Editing a minibinder against an EscG/YscG/SsaH co-chaperone

The starting design is a 92-residue minibinder that lays two helices against a mostly helical face of its target, an EscG/YscG/SsaH family type III secretion system needle protein co-chaperone from Pseudomonadota. Nothing here is measured; every structure and outcome is a prediction.

Target sequence: MSPPSFPRLIVELSFAAVSQRLRPEVKEILAALPDWIDDPQQLARCEAMLLYSLGRYRAAAKRLAKLSADDCVQLRGLVLMKTQQMPNSLTPPESCS

Starting binder: SLDELFERLAEIVRKLWRRVRESGKEADREKAKEILRILIKAVMKIPSGDVDIREEIEELRELAKTSSPKVREPILEIIAAFEEFIEEAEEQ

Co-folded model of the target and the binder:
Amino acid sequence: MSPPSFPRLIVELSFAAVSQRLRPEVKEILAALPDWIDDPQQLARCEAMLLYSLGRYRAAAKRLAKLSADDCVQLRGLVLMKTQQMPNSLTPPESCS
Amino acid sequence: SLDELFERLAEIVRKLWRRVRESGKEADREKAKEILRILIKAVMKIPSGDVDIREEIEELRELAKTSSPKVREPILEIIAAFEEFIEEAEEQ
Repeated sequence: MSPPSFPRLIVELSFAAVSQRLRPEVKEILAALPDWIDDPQQLARCEAMLLYSLGRYRAAAKRLAKLSADDCVQLRGLVLMKTQQMPNSLTPPESCS
Repeated sequence: SLDELFERLAEIVRKLWRRVRESGKEADREKAKEILRILIKAVMKIPSGDVDIREEIEELRELAKTSSPKVREPILEIIAAFEEFIEEAEEQ
């Protein structure tokens, strides 16, 4: 059984690995997440973020579907836009970039 | 304890990346990436019951020698957290 603080550590490591483009490490973390996180909602959030960073947008959407619509709103927008346009333009449409 | 280790590491990782971002130096970013690789390798061993992370600790010590003060402090904190964890595990 995973200790309660382990999901927090995994989230921080995941953010860092994604931001630094450490794709092999992201894949390794993703594969291990089901063994480390017991809370289904926390698991879905972490998996969706990592899948998105790897370019697996449909898989990320599948994980997000397990969460309420008001959970992970930013990531949901990212997933949608990545399949249609320049996904790195996550900022709201009004910000133009 | 394992829970204490993970809580400390999470705080240290957050501090490290804040400092790297504020620094803006490529050298600090490269060191932080190496720290992250080592940390992930070590953390992957622990839930499976493998507490032999002394190689990872030695790698961190080597990185600290060539790291800026802003990056070195988090490295030393990670080492301390790992060493306390190993010490507890060896007492059992």

On binder helix 1, F6, L9 and V13 cover a hydrophobic strip formed by target F6, L9 and L13, while the binder's R14 pairs with target E12. On helix 2, L36, I40 and V43 contact the same strip and its surroundings, and M44 and P47 reach target W36. Each step edits the running best, and residues belong to the binder unless marked as the target's.

Does V13→N with R19→K weaken or strengthen predicted binding? Both sit in helix 1, where V13 rests on target E12 and L13 and R19 has no lasting contact.

The pair strengthens it greatly in the model and is carried forward. N13 touches only target L13, K19 stays out of the interface, and A10 loses its packing against target R8 and L9. These contacts do not explain the gain, and neither edit can be credited alone.

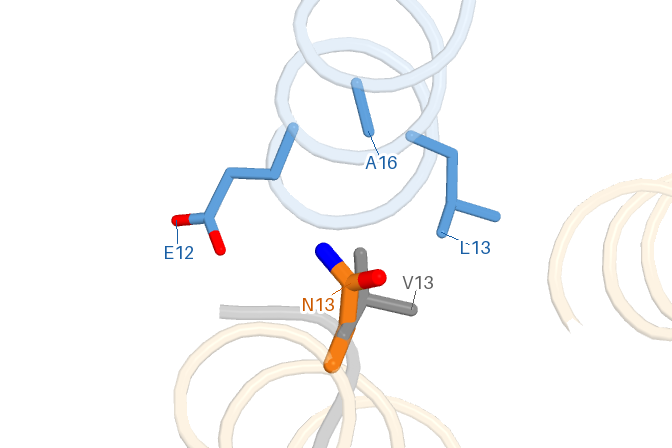
V13→N near target E12, L13 and A16, with the old side chain gray, the new one orange and target residues blue. These views use one predicted model apiece and draw its polar contacts as dashes; some don't hold up in repeat predictions, and the text doesn't count them.

In the model, do L2→M, K33→G and V43→R tighten or loosen the complex? L2 in helix 1 touches target P3; in helix 2, K33 lies against target Q20 and L22, and V43 against target F6 and L9.

They loosen the modelled complex severely and are dropped. No reliable binding arrangement emerges. Arginine may force a charge into the hydrophobic strip, while glycine removes a contacting side chain and may destabilize the helix.

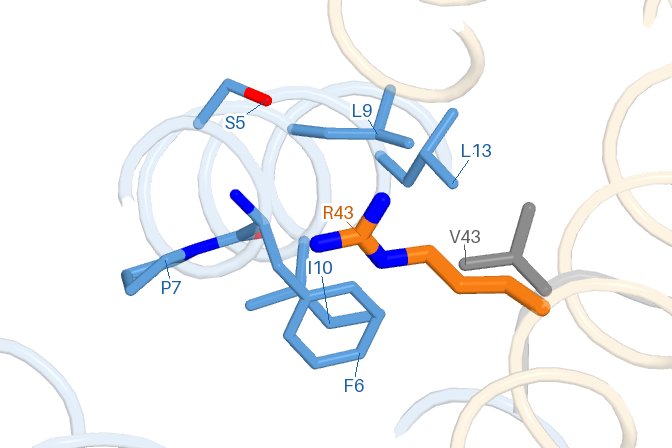
V43→R overlaid on the earlier pose, near target F6, L9, I10 and L13.

How does a variant with K33→Y and L36→F bind compared with the running best? K33 contacts target Q20 and L22, and L36, a turn along helix 2, nestles among target L13, A16, A17 and L22.

It is predicted to bind far more weakly and is set aside. Its placement is uncertain, but two aromatic rings may overcrowd this patch.

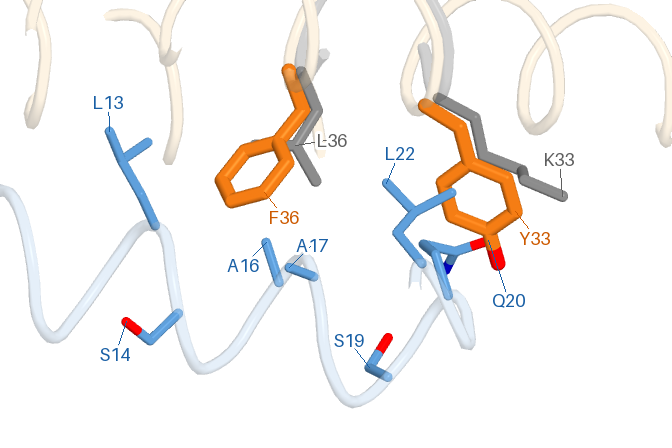
L36→F and K33→Y on the earlier pose, with target L13, A16, A17, Q20 and L22.

Is I40→L with M44→A predicted to be affinity-enhancing, affinity-reducing or neutral? On helix 2, I40 meets target L13, E25 and I29, and M44 meets target E28, I29 and W36.

It is affinity-enhancing in the model, and both edits are kept. L40 touches target L13 and I29, A44 touches only target W36, and D3 loses some contacts near the target's N-terminus. Withdrawing nonpolar side chains from the target's glutamates may help, or the helix may simply seat better.

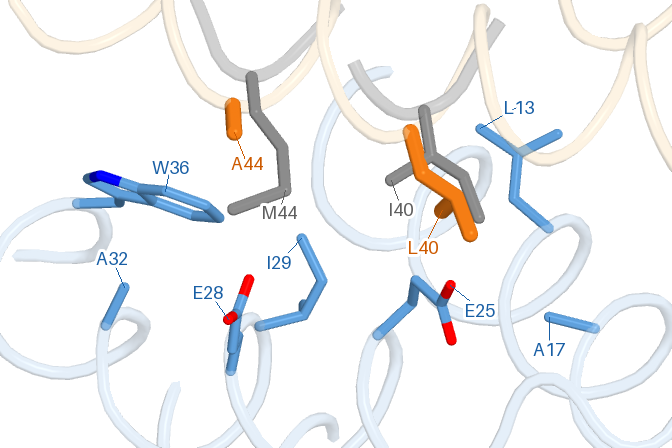
I40→L and M44→A beside target L13, E25, E28, I29 and W36.

Should W17→M with S67→A go into an affinity-maturation round? W17 in helix 1 lies over target A16 and Q20, while S67 is a loop residue without a stable contact.

It is optional; predicted binding seems unaffected, and the running best stands. M17 keeps target A16 but not Q20. K33 and L36 lose some contacts while L2 and D3 gain others, so the shifts may cancel.

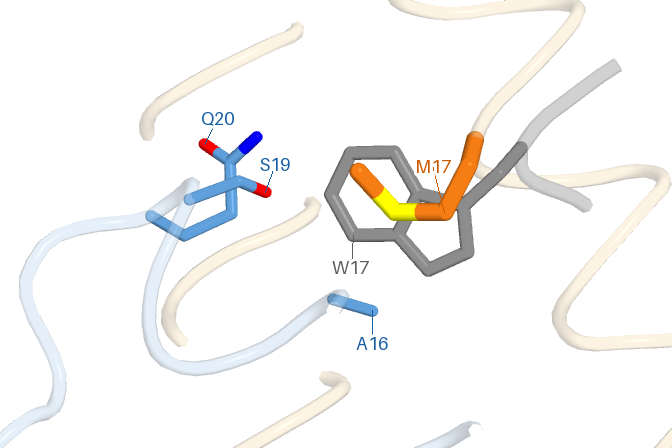
W17→M beside target A16, S19 and Q20.

Do D3→N, F6→Y and E7→D, early in helix 1, weaken or strengthen predicted binding? D3 hydrogen-bonds to target S5, F6 covers target S5, F6 and L9, and E7 only grazes target S5 and R8.

They strengthen it in the model, and all join the running best. N3 rests against target S5, and Y6 preserves the ring's contacts. D7 gains a hydrogen bond to target S5 and a salt bridge to target R8. The shorter acid may position its charge better, though its effect is not isolated.

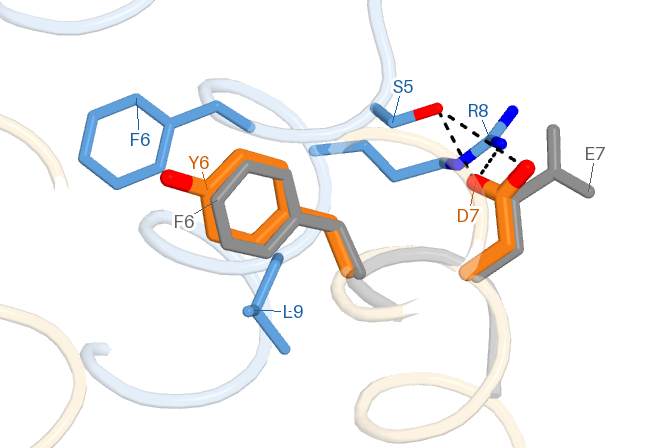
F6→Y and E7→D with target S5, F6, R8 and L9.

Does L39→I with L40→E tighten or loosen the modelled complex? From helix 2, L39 brushes target L13 and L40 sits against it.

The computed complex is much looser, so both leucines stay. The binder finds no dependable position, plausibly because burying glutamate against a leucine is costly.

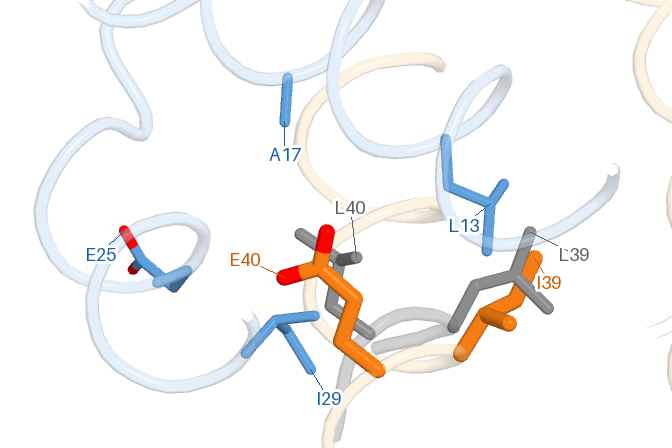
L40→E and L39→I superimposed on the earlier pose, near target L13, A17, E25 and I29.

How does a variant with A10→R and A44→L compare with the running best? A10 in helix 1 scarcely reaches target L9 and E12, and A44 in helix 2 touches target W36.

Its predicted binding is far weaker, and it is discarded. R10 contacts target R8 and L9 and forms a salt bridge with target E12, while L44 adds target I29. However, D7 loses its bridge to target R8. That loss and the new positive charge beside target R8 may outweigh the added packing.

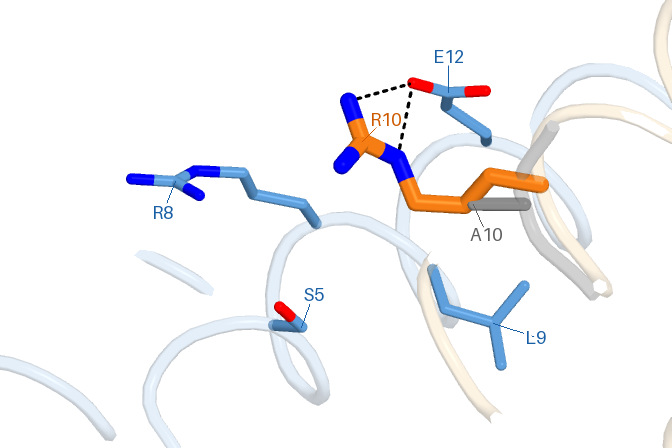
A10→R among target S5, R8, L9 and E12.

Would L9→Y with R29→N enhance predicted affinity, reduce it or leave it alone? L9 in helix 1 meets the target's own L9, and R29 in helix 2 leans on and hydrogen-bonds to target Q20.

Predicted affinity falls sharply, and neither edit is kept. With no trustworthy pose, the reasons are tentative: tyrosine may fit poorly in a leucine's space, and asparagine may be too short to reach target Q20.

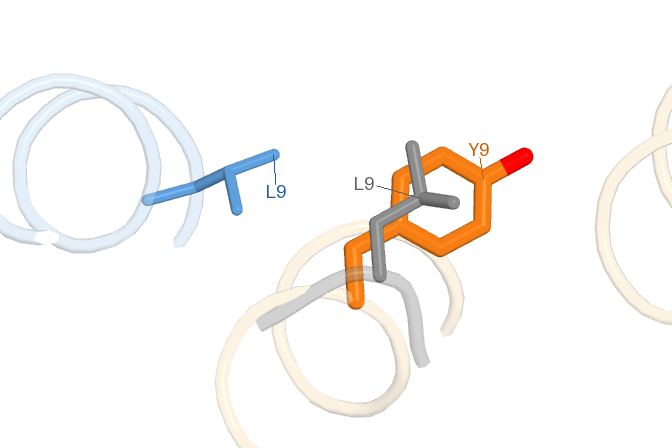
L9→Y opposite target L9.

Should L40→K with V43→I advance to affinity maturation? On helix 2, L40 contacts target L13, and V43 contacts target F6 and L9.

No; the pair seems to undermine predicted binding badly. The model cannot settle on an arrangement. Like glutamate before it, lysine puts a charge at a nonpolar contact, though the larger isoleucine may also contribute.

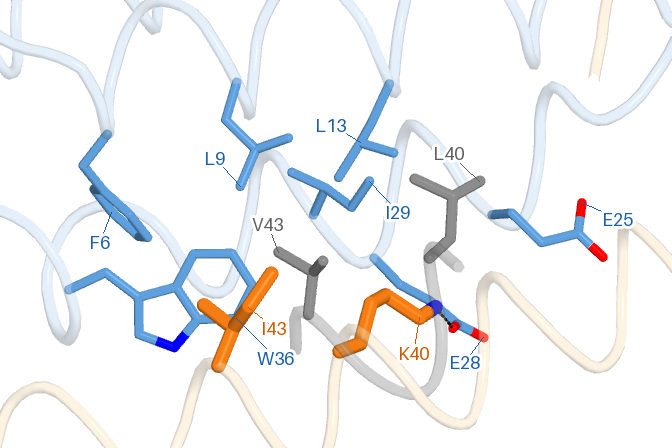
V43→I and L40→K near target F6, L9, L13, E25 and I29.

Do L9→Y, L36→Y and L40→K weaken or strengthen predicted binding? L9 touches target L9, L36 fits among target L13, A16, A17 and L22, and L40 adjoins target L13.

They weaken it greatly in the model and are rejected. The new contacts cannot be assigned reliably. Replacing these leucines with bulky or charged groups probably disrupts the hydrophobic face shared by both helices.

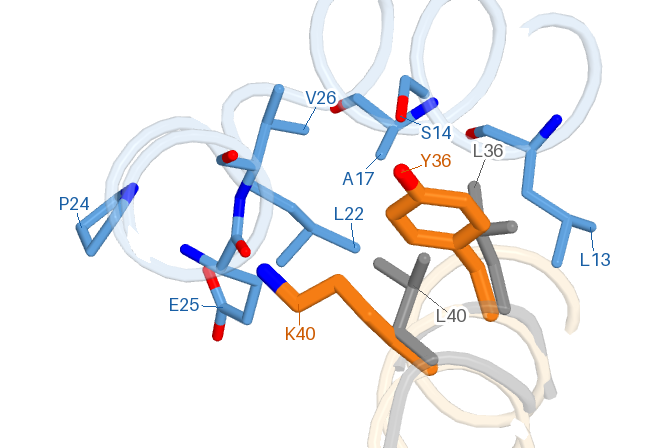
L36→Y and L40→K placed on the earlier pose, with target L13, A17, L22 and E25.

In the model, does R14→K with L39→A tighten or loosen the complex? R14 in helix 1 forms a salt bridge with target E12, and L39 skims target L13.

The modelled complex loosens markedly, so the running best stands. K14 lacks the bridge and lies near the like-charged target R8, while A39 makes no lasting contact. Keeping the charge may be insufficient without arginine's reach and shape; alanine may also weaken the binder's own packing.

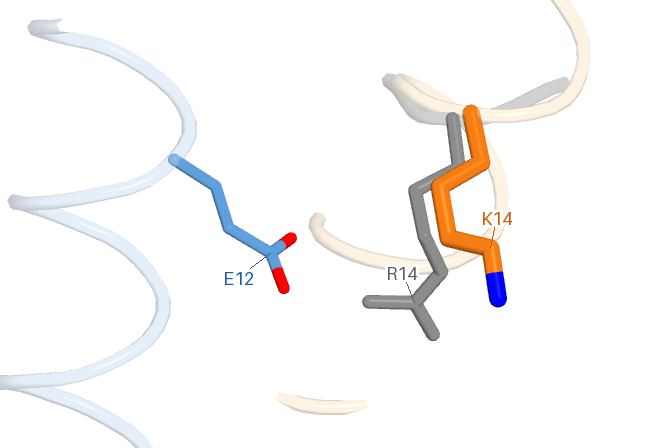
R14→K beside target E12.

How does a variant with A10→H and N13→A bind relative to the running best? In helix 1, A10 lightly touches target L9 and E12, and N13 rests on target L13.

It is expected to bind far more weakly and is not retained. H10 presses against target R8, L9 and E12, and A13 hardly reaches target L13. R14 loses its salt bridge and R29 its hold on target Q20. As with arginine at position 10, added bulk may displace useful polar contacts.

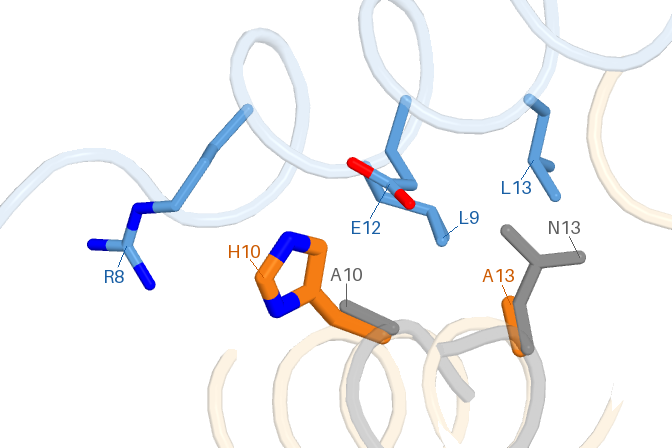
A10→H and N13→A with target R8, L9, E12 and L13.

Is R14→Q with L36→V affinity-enhancing, affinity-reducing or neutral in the model? R14 pairs with target E12, and L36 spans target L13, A16, A17 and L22.

It is predicted to be strongly affinity-reducing and is dropped. Q14 touches and hydrogen-bonds to target E12 but offers no charge, and V36 reaches only target A17. The hydrogen bonds from R29 and K33 to target Q20 also disappear. An underfilled pocket and the missing salt bridge are both plausible causes.

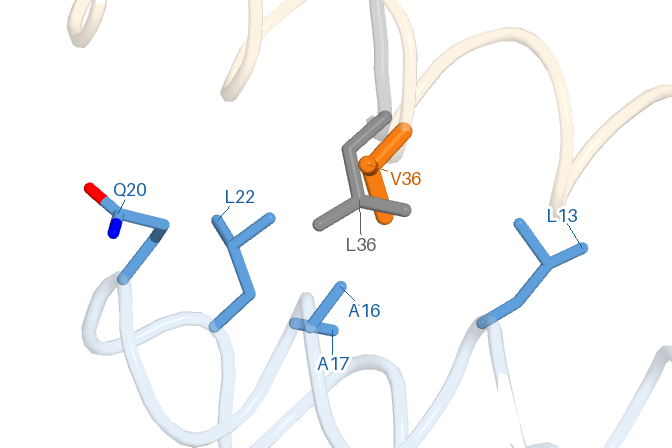
L36→V among target L13, A16, A17, Q20 and L22.

Does Y6→T with L36→M belong in an affinity-maturation round? Y6 covers target S5, F6 and L9, and L36 occupies the pocket between target L13, A16, A17 and L22.

No; computed binding suffers heavily, and no convincing pose remains. Threonine probably cannot cover the ring's surface, and flexible methionine may fit less well than leucine.

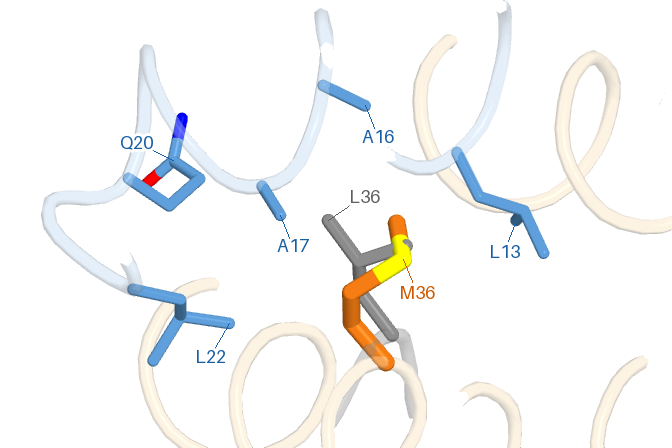
L36→M with target L13, A16, A17, Q20 and L22.

Does W17→F with P47→G weaken or strengthen predicted binding? W17 lies on target A16 and Q20, and P47 in helix 2 sits against target F6 and W36.

The pair weakens it in the model and is left out. F17 keeps tryptophan's partners, but G47 only grazes proline's. S48 gains a hydrogen bond to target W36, while R29 loses packing and K33 a hydrogen bond at target Q20. Since methionine at 17 appears tolerated, losing proline may matter more, though this is not tested alone.

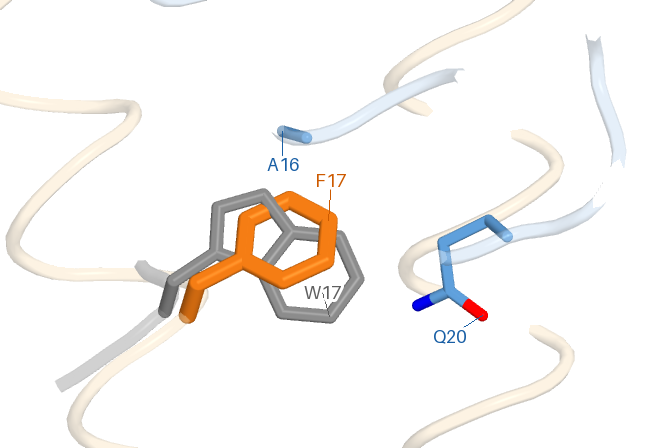
W17→F beside target A16 and Q20.

The overall best design carries D3→N, F6→Y, E7→D, V13→N, R19→K, I40→L and M44→A. It is predicted to bind far better than the start, with a confidently modelled interface.

Final binder: SLNELYDRLAEINRKLWRKVRESGKEADREKAKEILRILLKAVAKIPSGDVDIREEIEELRELAKTSSPKVREPILEIIAAFEEFIEEAEEQ

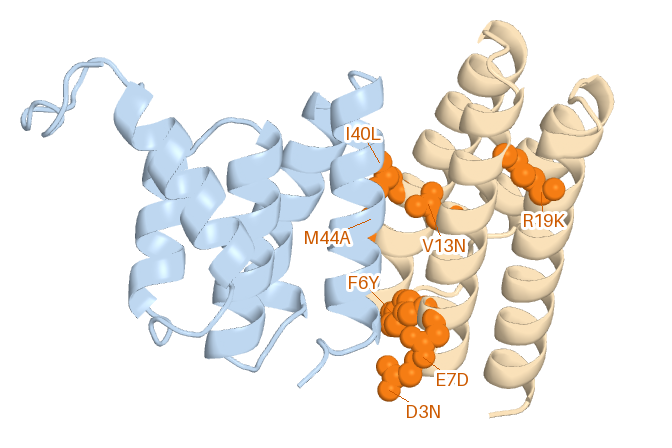
The final complex, with the target pale blue, the binder pale orange and side chains that differ from the start as orange spheres.

The predictions favor a closely fitted, largely nonpolar face over target F6, L9 and L13: an aromatic ring at binder position 6, leucines at 9, 36 and 40, and valine at 43. Alanine at 44 and proline at 47 meet target W36. Around this core they favor aspartate at 7 for target S5 and R8, arginine at 14 for target E12, and long hydrogen-bond donors at 29 and 33 for target Q20. Asparagine at 13 accompanies a large but unexplained gain, and position 17 seems to allow some variation.

Because the edits come in groups, each single-position preference is an inference. Taken together, the predictions argue against charges at 40 or 43, rings or a shorter side chain at 36, bulk at 10, and extra packing that comes at the cost of a salt bridge.